# A helical minibinder against a Klosneuvirinae FtsJ domain protein

A loop tyrosine, with acidic residues close by, is the landmark of this site on the ribosomal RNA methyltransferase FtsJ domain protein from Klosneuvirinae. The starting design, a 67-residue minibinder, gathers side chains from two helices around its ring. Every structure and binding outcome described here is a computational prediction rather than a measurement.

Target sequence: MKIIIRPTKFHDITQMMEVNENSLPENYNREFWSQKFHEGKTHSFVAIGLGKVIGYIFCDDQSIISFAIDEMYRGKGIGKQLIHHCLNTYKSPVRLHVRVNNFTALKLYRSLGFTEAETLKDYYVEPVEDAYLMEWKPAGVRYLEHHKMNIK

Starting design: MKSLKDLIKEAKSIFSKLKKAAPISQQAQDFFVRAVGSTTEKKADKYFELFLKRYFKENPENEGLLN

This is the structural model for those sequences.
Amino acid sequence: MKIIIRPTKFHDITQMMEVNENSLPENYNREFWSQKFHEGKTHSFVAIGLGKVIGYIFCDDQSIISFAIDEMYRGKGIGKQLIHHCLNTYKSPVRLHVRVNNFTALKLYRSLGFTEAETLKDYYVEPVEDAYLMEWKPAGVRYLEHHKMNIK
Amino acid sequence: MKSLKDLIKEAKSIFSKLKKAAPISQQAQDFFVRAVGSTTEKKADKYFELFLKRYFKENPENEGLLN
């Protein structure tokens, strides 16, 4: 099966919402998706398989808002491809929230260099669960912060 | 119990009032945007609670504005 990764388009919103509603407890209304699309379209990507959206990473200018792969297509590296495309568009730090018991997502985020910035008690409510606020920094940003005392 | 639509309307009214009193930080605004984007009352209430907690942590002088 051929998988295409491309930037989001406005007409993708309906299919992204379908993947979201079938994949995650954290759902948003269409007005939210529309507003955030305009704010984050340069950072957001869809995976297309069999002529439809099978995965997405949906962002604004500072955060990954929602990230899901259709259950039928998981375990094929599509999520890793989406987040690599997404992170390559940021020149400043990116944040996300994740359920503390989502070990699959945590393993992926940690492997990409995300670190835990904060733990938010009862951030999630359906069902109730703590969140990690995680942060990723572009390689240039991490280098400058790590070596600030060694200014050229 | 208030409907989701009524909760969102009330949240927007309060946000407008608080924004006039002090700038809204990006973290507080993110909670507000998630509240009004929620599809259930529980999620809307939780995100709006987080918004208010963050706003008043950052602007403790304004806690009386909603009384």
């Amino acid at each position: 099966m051929k998988i295409i990764i491309r930037p989001t388009k406005f007409h993708d919103i309906t299919q992204m919402m379908e993947v979201n509603e079938n994949s995650l407890p954290e759902n948003y209304n269409r007005e939210f998706w529309s507003q955030k699309f305009h704010e984050g379209k340069t950072h957001s990507f869809v995976a297309i398989g069999l002529g439809k959206v099978i995965g997405y990473i949906f962002c604004d200018d500072q955060s990954i808002i929602s990230f899901a792969i259709d259950e039928m297509y998981r375990g094929k590296g599509i999520g890793k491809q989406l987040i690599h495309h997404c992170l390559n568009t940021y020149k400043s730090p990116v944040r996300l929230h994740v359920r503390v018991n989502n070990f699959t997502a945590l393993k992926l985020y940690r492997s990409l260099g995300f670190t835990e910035a904060e733990t938010l008690k009862d951030y999630y409510v359906e069902p109730v669960e703590d969140a990690y606020l995680m942060e990723w920094k572009p390689a240039g940003v991490r280098y400058l912060e790590h070596h600030k005392m060694n200014i050229k | 119990m208030k409907s989701l639509k009524d909760l969102i309307k009330e949240a927007k009214s309060i946000f407008s009032k608080l924004k006039k009193a002090a700038p809204i930080s990006q973290q507080a605004q993110d909670f507000f945007v998630r509240a009004v984007g929620s599809t259930t009352e529980k999620k809307a209430d939780k995100y709006f609670e987080l918004f208010l907690k963050r706003y008043f942590k950052e602007n403790p002088e304004n806690e009386g504005l909603l009384n």

The landmark is the target's Tyr123, met by the binder's Phe31 from helix 2 and Lys46, Tyr47 and Leu50 from helix 3. The turn between these helices lies along a second target loop, Pro25 to Asn29. All mutations are in the binder, and each mutant is compared with the baseline, the best design so far.

## Helix 2 and the turn

As a variant of the baseline, R34L+V36N is predicted to be a much weaker binder. Originally, Arg34 lies against the target's Tyr28 and hydrogen-bonds to it, while the backbone of Val36 bonds to the target's Asn29. The mutant cannot be placed reliably, so neither mutation can be singled out.

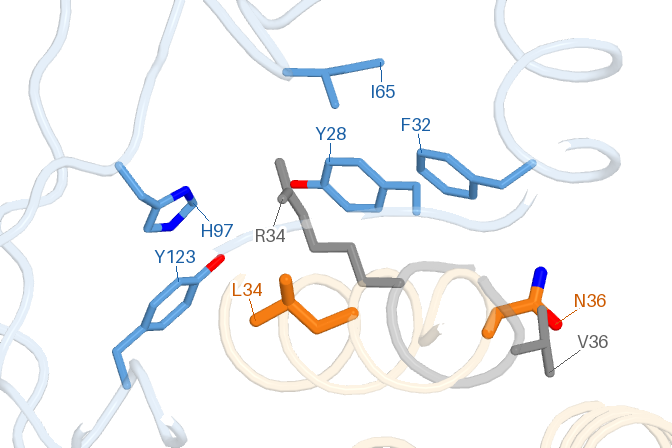
R34L+V36N near the target's Tyr28, Phe32 and Ile65, with old side chains in gray, new ones in orange and target residues in blue. Dashes in these pictures mark polar contacts in a single prediction; the text follows the consensus of the predictions, so the two can differ.

For mutant G37L+K42I, predicted binding is greatly diminished, and the binding mode is uncertain. Gly37 normally forms a main-chain hydrogen bond with the target's Asn29, and Lys42 rests against the target's Glu126. Leucine may crowd the close backbone approach, while isoleucine removes a positive charge beside an acid.

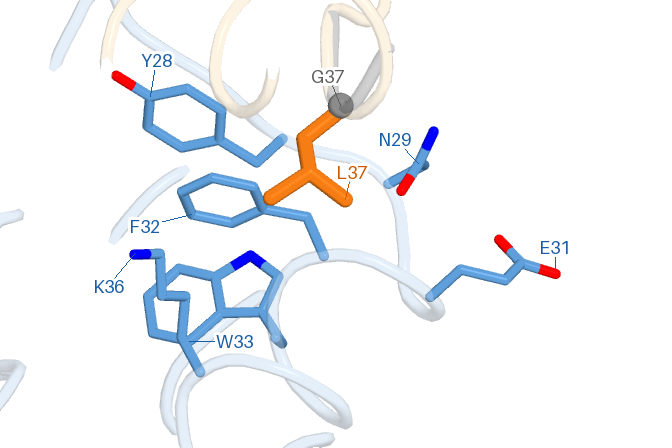
G37L, laid onto the earlier design's pose, with the target's Tyr28, Asn29 and Phe32.

The G37N+T40K variant shows sharply reduced binding in the prediction, again without a dependable placement. It adds a side chain where Gly37 meets the target's Asn29 and replaces Thr40, which hydrogen-bonds to the target's Glu126. Either change could upset the turn.

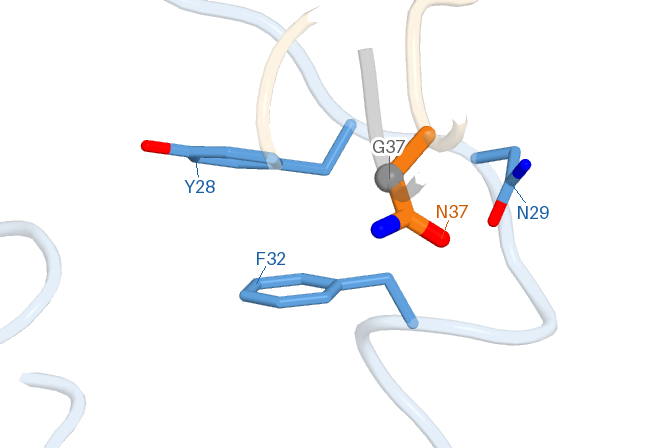
G37N with the target's Tyr28, Asn29 and Phe32.

With Q27W in place, the binder is predicted to outbind the baseline. Gln27 only grazes the target's Arg95, whereas tryptophan settles against it, although the binder's Gln26 loses its packing with the target's Gln62. The broad ring probably covers surface that glutamine leaves exposed. Q27W enters the baseline.

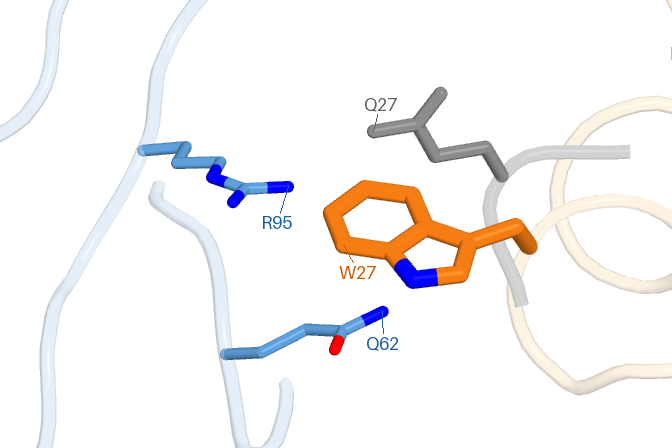
Q27W with the target's Gln62 and Arg95.

## The turn and helix 3 along the target's loops

K42E+L50M is predicted to be a much weaker binder than the baseline. Met50 keeps the leucine's contact with the target's Tyr123, but residue 42 shifts from the target's Glu126 to Val125, and the binder's Lys43 stops packing against Glu126. Repulsion between the glutamates is plausible, although the methionine may also contribute.

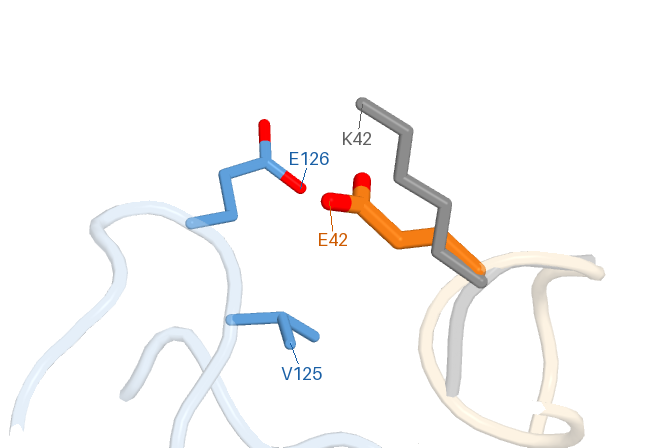
K42E with the target's Val125 and Glu126.

Mutant W27K+T39S has greatly diminished predicted binding and no trustworthy docked structure. Lysine replaces the ring lying against the target's Arg95 with a like charge, and serine strips a methyl group from Thr39, which touches the target's Tyr28. Both could be costly.

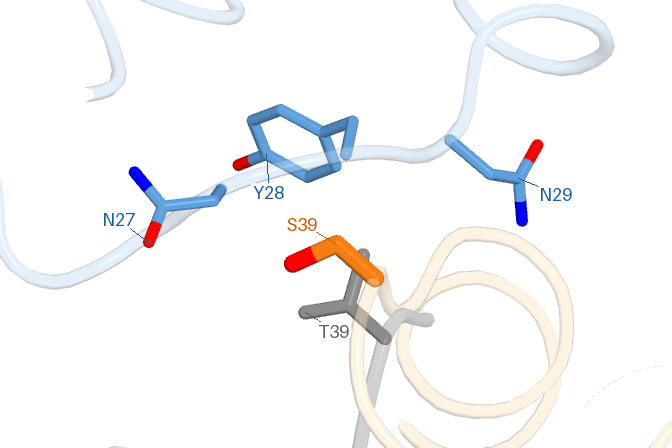
T39S with the target's Asn27, Tyr28 and Asn29.

The T39I+Y47A variant shows reduced binding in the model. Ile39 extends the threonine's contact with the target's Tyr28 to Asn27 and Asn29. However, Ala47 cannot make the hydrogen bond that Tyr47 now forms with Tyr28, and the salt bridge from the binder's Lys43 to the target's Glu126 disappears. These losses seem to outweigh the added packing.

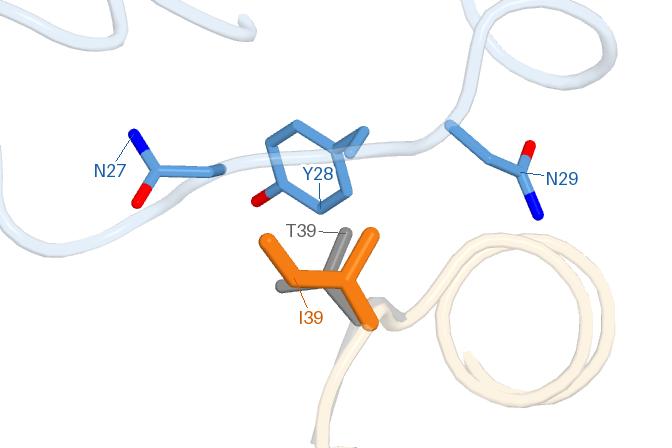
T39I with the target's Asn27, Tyr28 and Asn29.

Carrying T40R+K42W, the binder is expected to fall far short of the baseline, and its position on the target is unresolved. Thr40 and Lys42 both contact the target's Glu126, and their bulkier replacements may not fit around it, even though arginine offers a complementary charge.

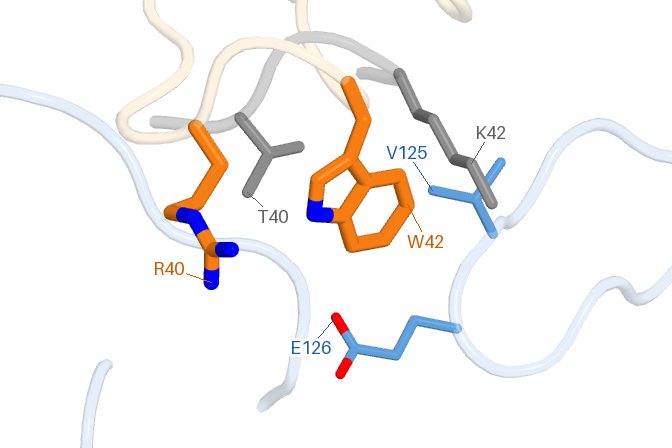
T40R+K42W with the target's Val125 and Glu126.

Relative to the baseline, S38D+K43I is a far weaker binder by prediction, with no reliable pose. Ser38 only brushes the target's Asn29, but Lys43 bonds to the backbone of the target's Pro25, lies against Val125 and pairs with Glu126. Isoleucine cannot make those polar contacts, and aspartate adds negative charge near an acidic surface.

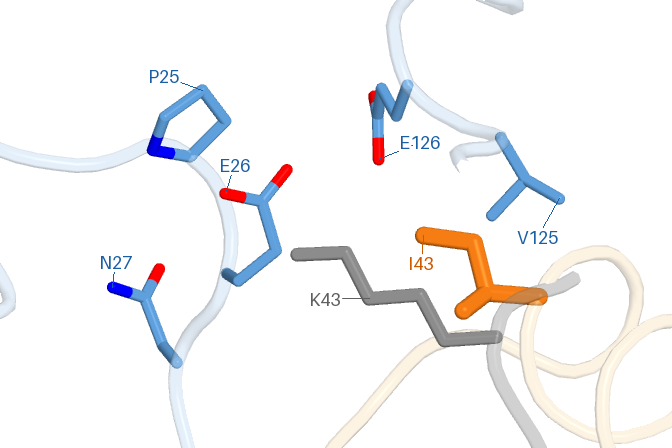
K43I with the target's Pro25, Glu26, Val125 and Glu126.

In mutant Q26R+K43Y, predicted binding is enhanced. Gln26 scarcely reaches the target's Gln62, whereas Arg26 lies against it and forms salt bridges with Asp60 and Asp61, despite the target's Lys36 nearby. Tyr43 trades the lysine's polar contacts for packing against the target's Pro25, Glu26 and Val125, suggesting that a ring can span the two loops.

The binder's Lys42 takes over the salt bridge to the target's Glu126 as Thr40 loses its hydrogen bond there, and Thr39 gains a main-chain bond to the target's Asn27. Both mutations are carried forward, with their separate contributions unknown.

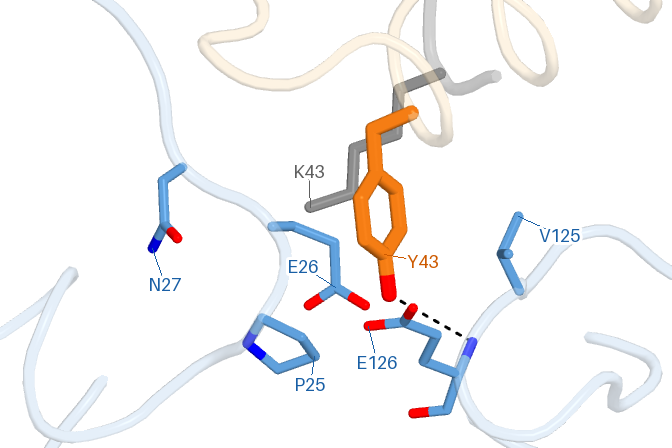
K43Y with the target's Pro25, Glu26, Val125 and Glu126.

The K46Y+R54N variant shows strongly reduced predicted binding. Lys46 bonds to the backbone of the target's Asp122 and touches Val125; tyrosine instead bonds to the backbone of Lys121 and leans on Asp122 and Tyr123. Asn54 gives up the salt bridge that Arg54 now makes with the target's Glu118. The ring may suit this acidic loop less well than lysine, but the two effects are confounded.

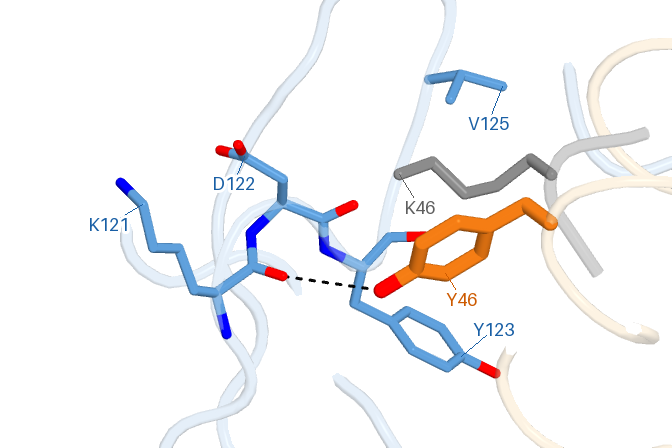
K46Y with the target's Lys121, Asp122, Tyr123 and Val125.

## The face of helix 2 and its neighbours

With W27M+V33D in place, the binder is computed to outperform the baseline. Trp27 by now rests on the target's Leu133, a nonpolar contact that methionine preserves. Residue 33 exchanges packing against the target's Phe32 for a salt bridge with Lys36. The binder's Arg26 is no longer close to that lysine, and its Arg34 gains a hydrogen bond to the backbone of the target's Ile65. Better charge matching may explain the gain, though neither mutation is tested alone. Both join the baseline.

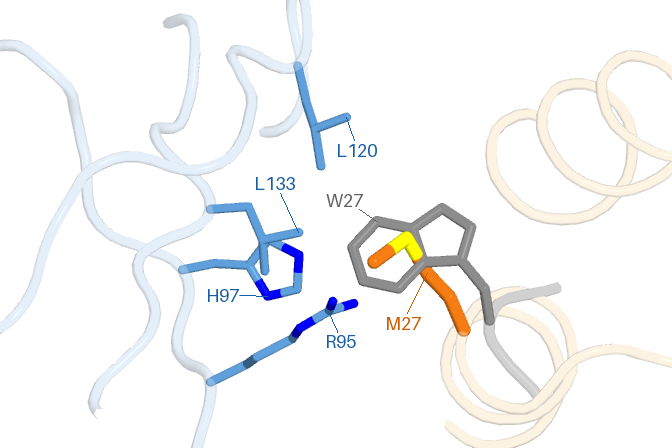
W27M with the target's Arg95, His97, Leu120 and Leu133.

As a variant of this baseline, R34H+K46V is predicted to be a weaker binder. His34 stays against the target's Tyr28 and Phe32 but loses the arginine's hydrogen bonds to Tyr28 and Ile65. Val46 loses the bond to the target's Asp122 and hardly reaches Tyr123 or Val125. The salt bridge from the binder's Arg54 to the target's Glu118 also goes, and new hydrogen bonds from its Val36 and Tyr43 apparently fail to compensate.

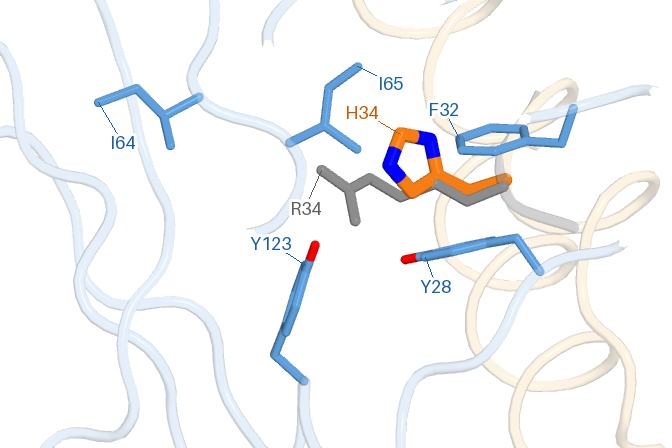
R34H with the target's Tyr28, Phe32 and Ile65.

For mutant D33N+S38A, modelled binding is greatly diminished. Neutral Asn33 loses the salt bridge and close packing with the target's Lys36, while Ala38, like the serine, merely skirts the target's Asn27 to Asn29. The lost charge pair is the visible explanation, but serine might also stabilize the binder's turn.

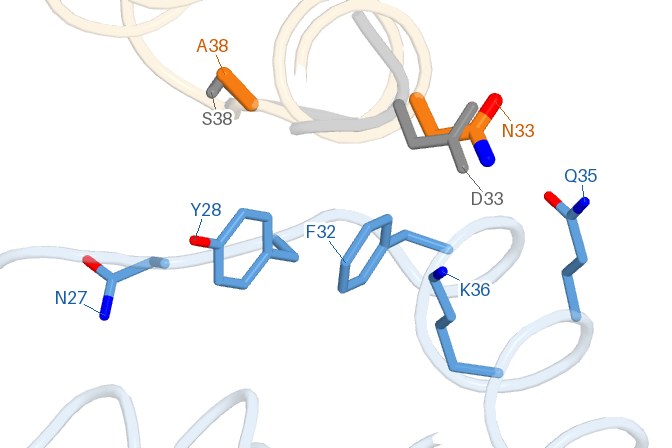
D33N+S38A with the target's Asn27, Tyr28, Phe32 and Lys36.

The G37F+K46M variant shows severely reduced predicted binding, and no convincing complex emerges. Phenylalanine puts a large ring where Gly37 meets the backbone of the target's Asn29, and methionine lacks the amine with which Lys46 bonds to the target's Asp122.

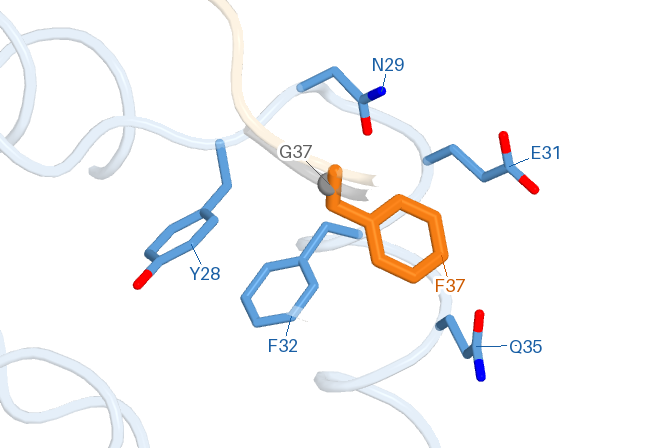
G37F with the target's Tyr28, Asn29 and Phe32.

With G37A+T39V, the binder is expected to underperform the baseline by a wide margin. Ala37 keeps the bond to the target's Asn29 and adds contact with Tyr28 and Phe32, while Val39 stays on that loop but loses the main-chain bond to Asn27. The binder's Asp33 loses its packing against the target's Lys36, and its Arg34 parts from Phe32 and Ile65. Even a methyl group at position 37 may displace helix 2, although every replacement of this glycine comes with a second mutation.

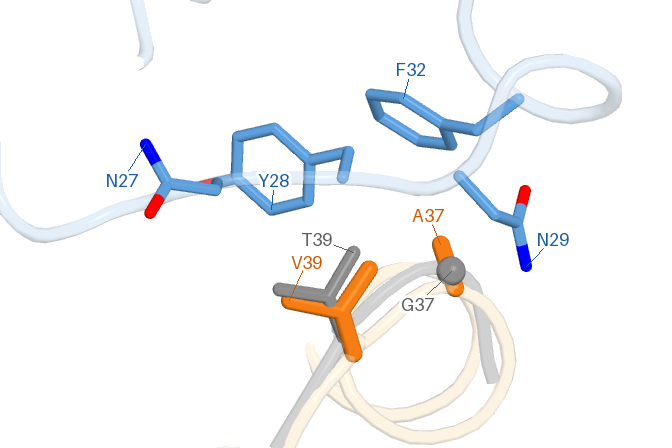
G37A+T39V with the target's Asn27, Tyr28, Asn29 and Phe32.

## Around the target's Tyr28 and Tyr123

R34L+K42R is predicted to be about as effective a binder as the baseline, and is not retained. Leu34 keeps the packing against the target's Tyr28 and Phe32 without the arginine's hydrogen bonds. Arg42 preserves the salt bridge to the target's Glu126 and adds a bond to the backbone of Val125. Elsewhere in the binder, Thr39 and Tyr47 lose hydrogen bonds while Val36 and Tyr43 gain them. Leucine is thus tolerated here, which casts suspicion on V36N in the first mutant, although the backgrounds differ.

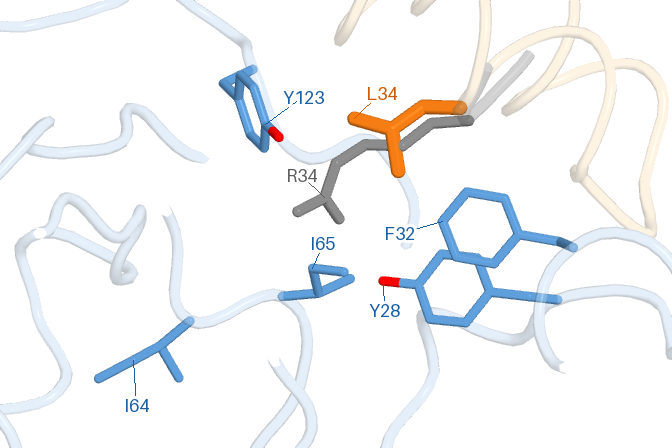
R34L with the target's Tyr28, Phe32 and Ile65.

In mutant F31L+R54N, predicted binding is essentially preserved, and the baseline stands. Leu31 largely withdraws from the target's Tyr123, and Asn54 loses the salt bridge to Glu118, while the binder's Tyr43 gains hydrogen bonds to the target's Glu26 and Arg99. The bridge appears dispensable here, pointing tentatively to K46Y as the liability in K46Y+R54N.

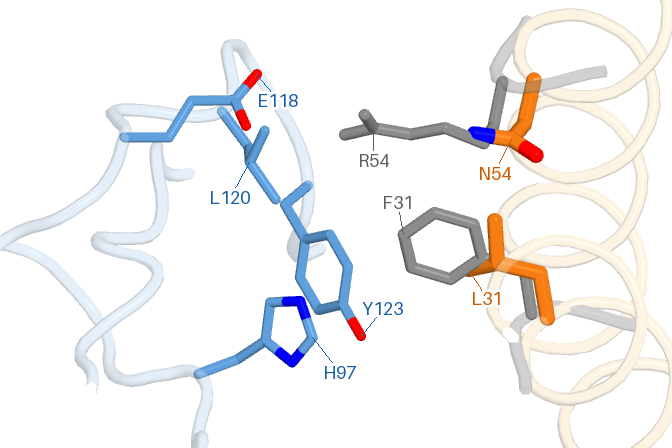
F31L+R54N with the target's Glu118, Leu120 and Tyr123.

The F31L variant shows roughly unchanged binding in the prediction and is not adopted. Leucine again makes only glancing contact with the target's Tyr123, and the backbone of the binder's Val36 bonds to the target's Asn29. The phenylalanine ring therefore seems to add little, perhaps because helix 3 already covers Tyr123.

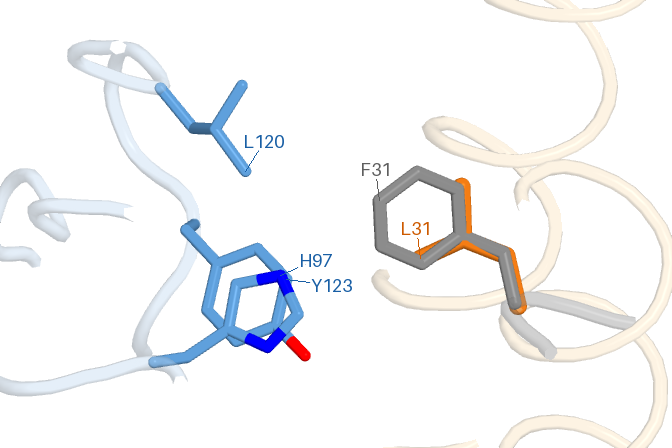
F31L with the target's His97, Leu120 and Tyr123.

## The interface as a whole

The best design differs from the start by Q26R+Q27M+V33D+K43Y. It is predicted to bind far better, through a confidently modelled interface.

Final design: MKSLKDLIKEAKSIFSKLKKAAPISRMAQDFFDRAVGSTTEKYADKYFELFLKRYFKENPENEGLLN

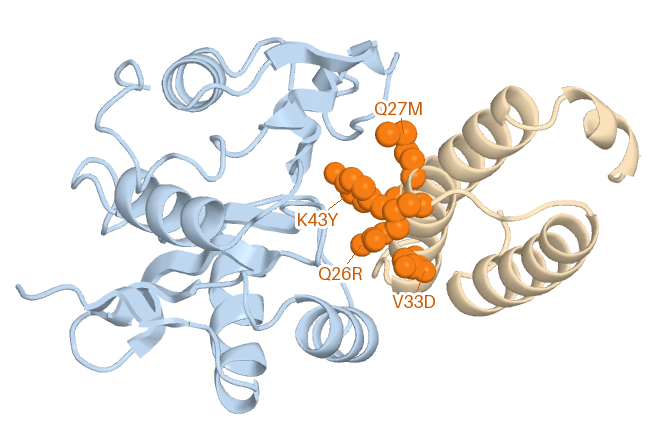
The whole final complex, with the target in pale blue, the binder in pale orange and side chains that differ from the start as orange spheres.

Because most mutations come in pairs, preferences at single positions remain inferences. On helix 2, the predictions favor arginine at 26 for the target's Asp60 and Asp61, a sizeable nonpolar side chain at 27 for Leu133, and aspartate at 33 for Lys36. Position 34 lies against the target's Tyr28 and Phe32, with arginine or, alongside K42R, leucine. Against the target's Asn27 to Asn29, they favor glycine at 37 and the original serine and threonines in the turn.

On helix 3, they favor a positive charge at 42 for the target's Glu126, tyrosine at 43 between Pro25 and Val125, lysine at 46 for the backbone of Asp122, and Tyr47 and Leu50 against Tyr123. Binder positions 31 and 54 look more permissive. The changes to avoid, on these predictions, are any side chain at 37, an acidic or hydrophobic residue at 42, loss of the charge at 33 or 46, and removal of the ring at 47.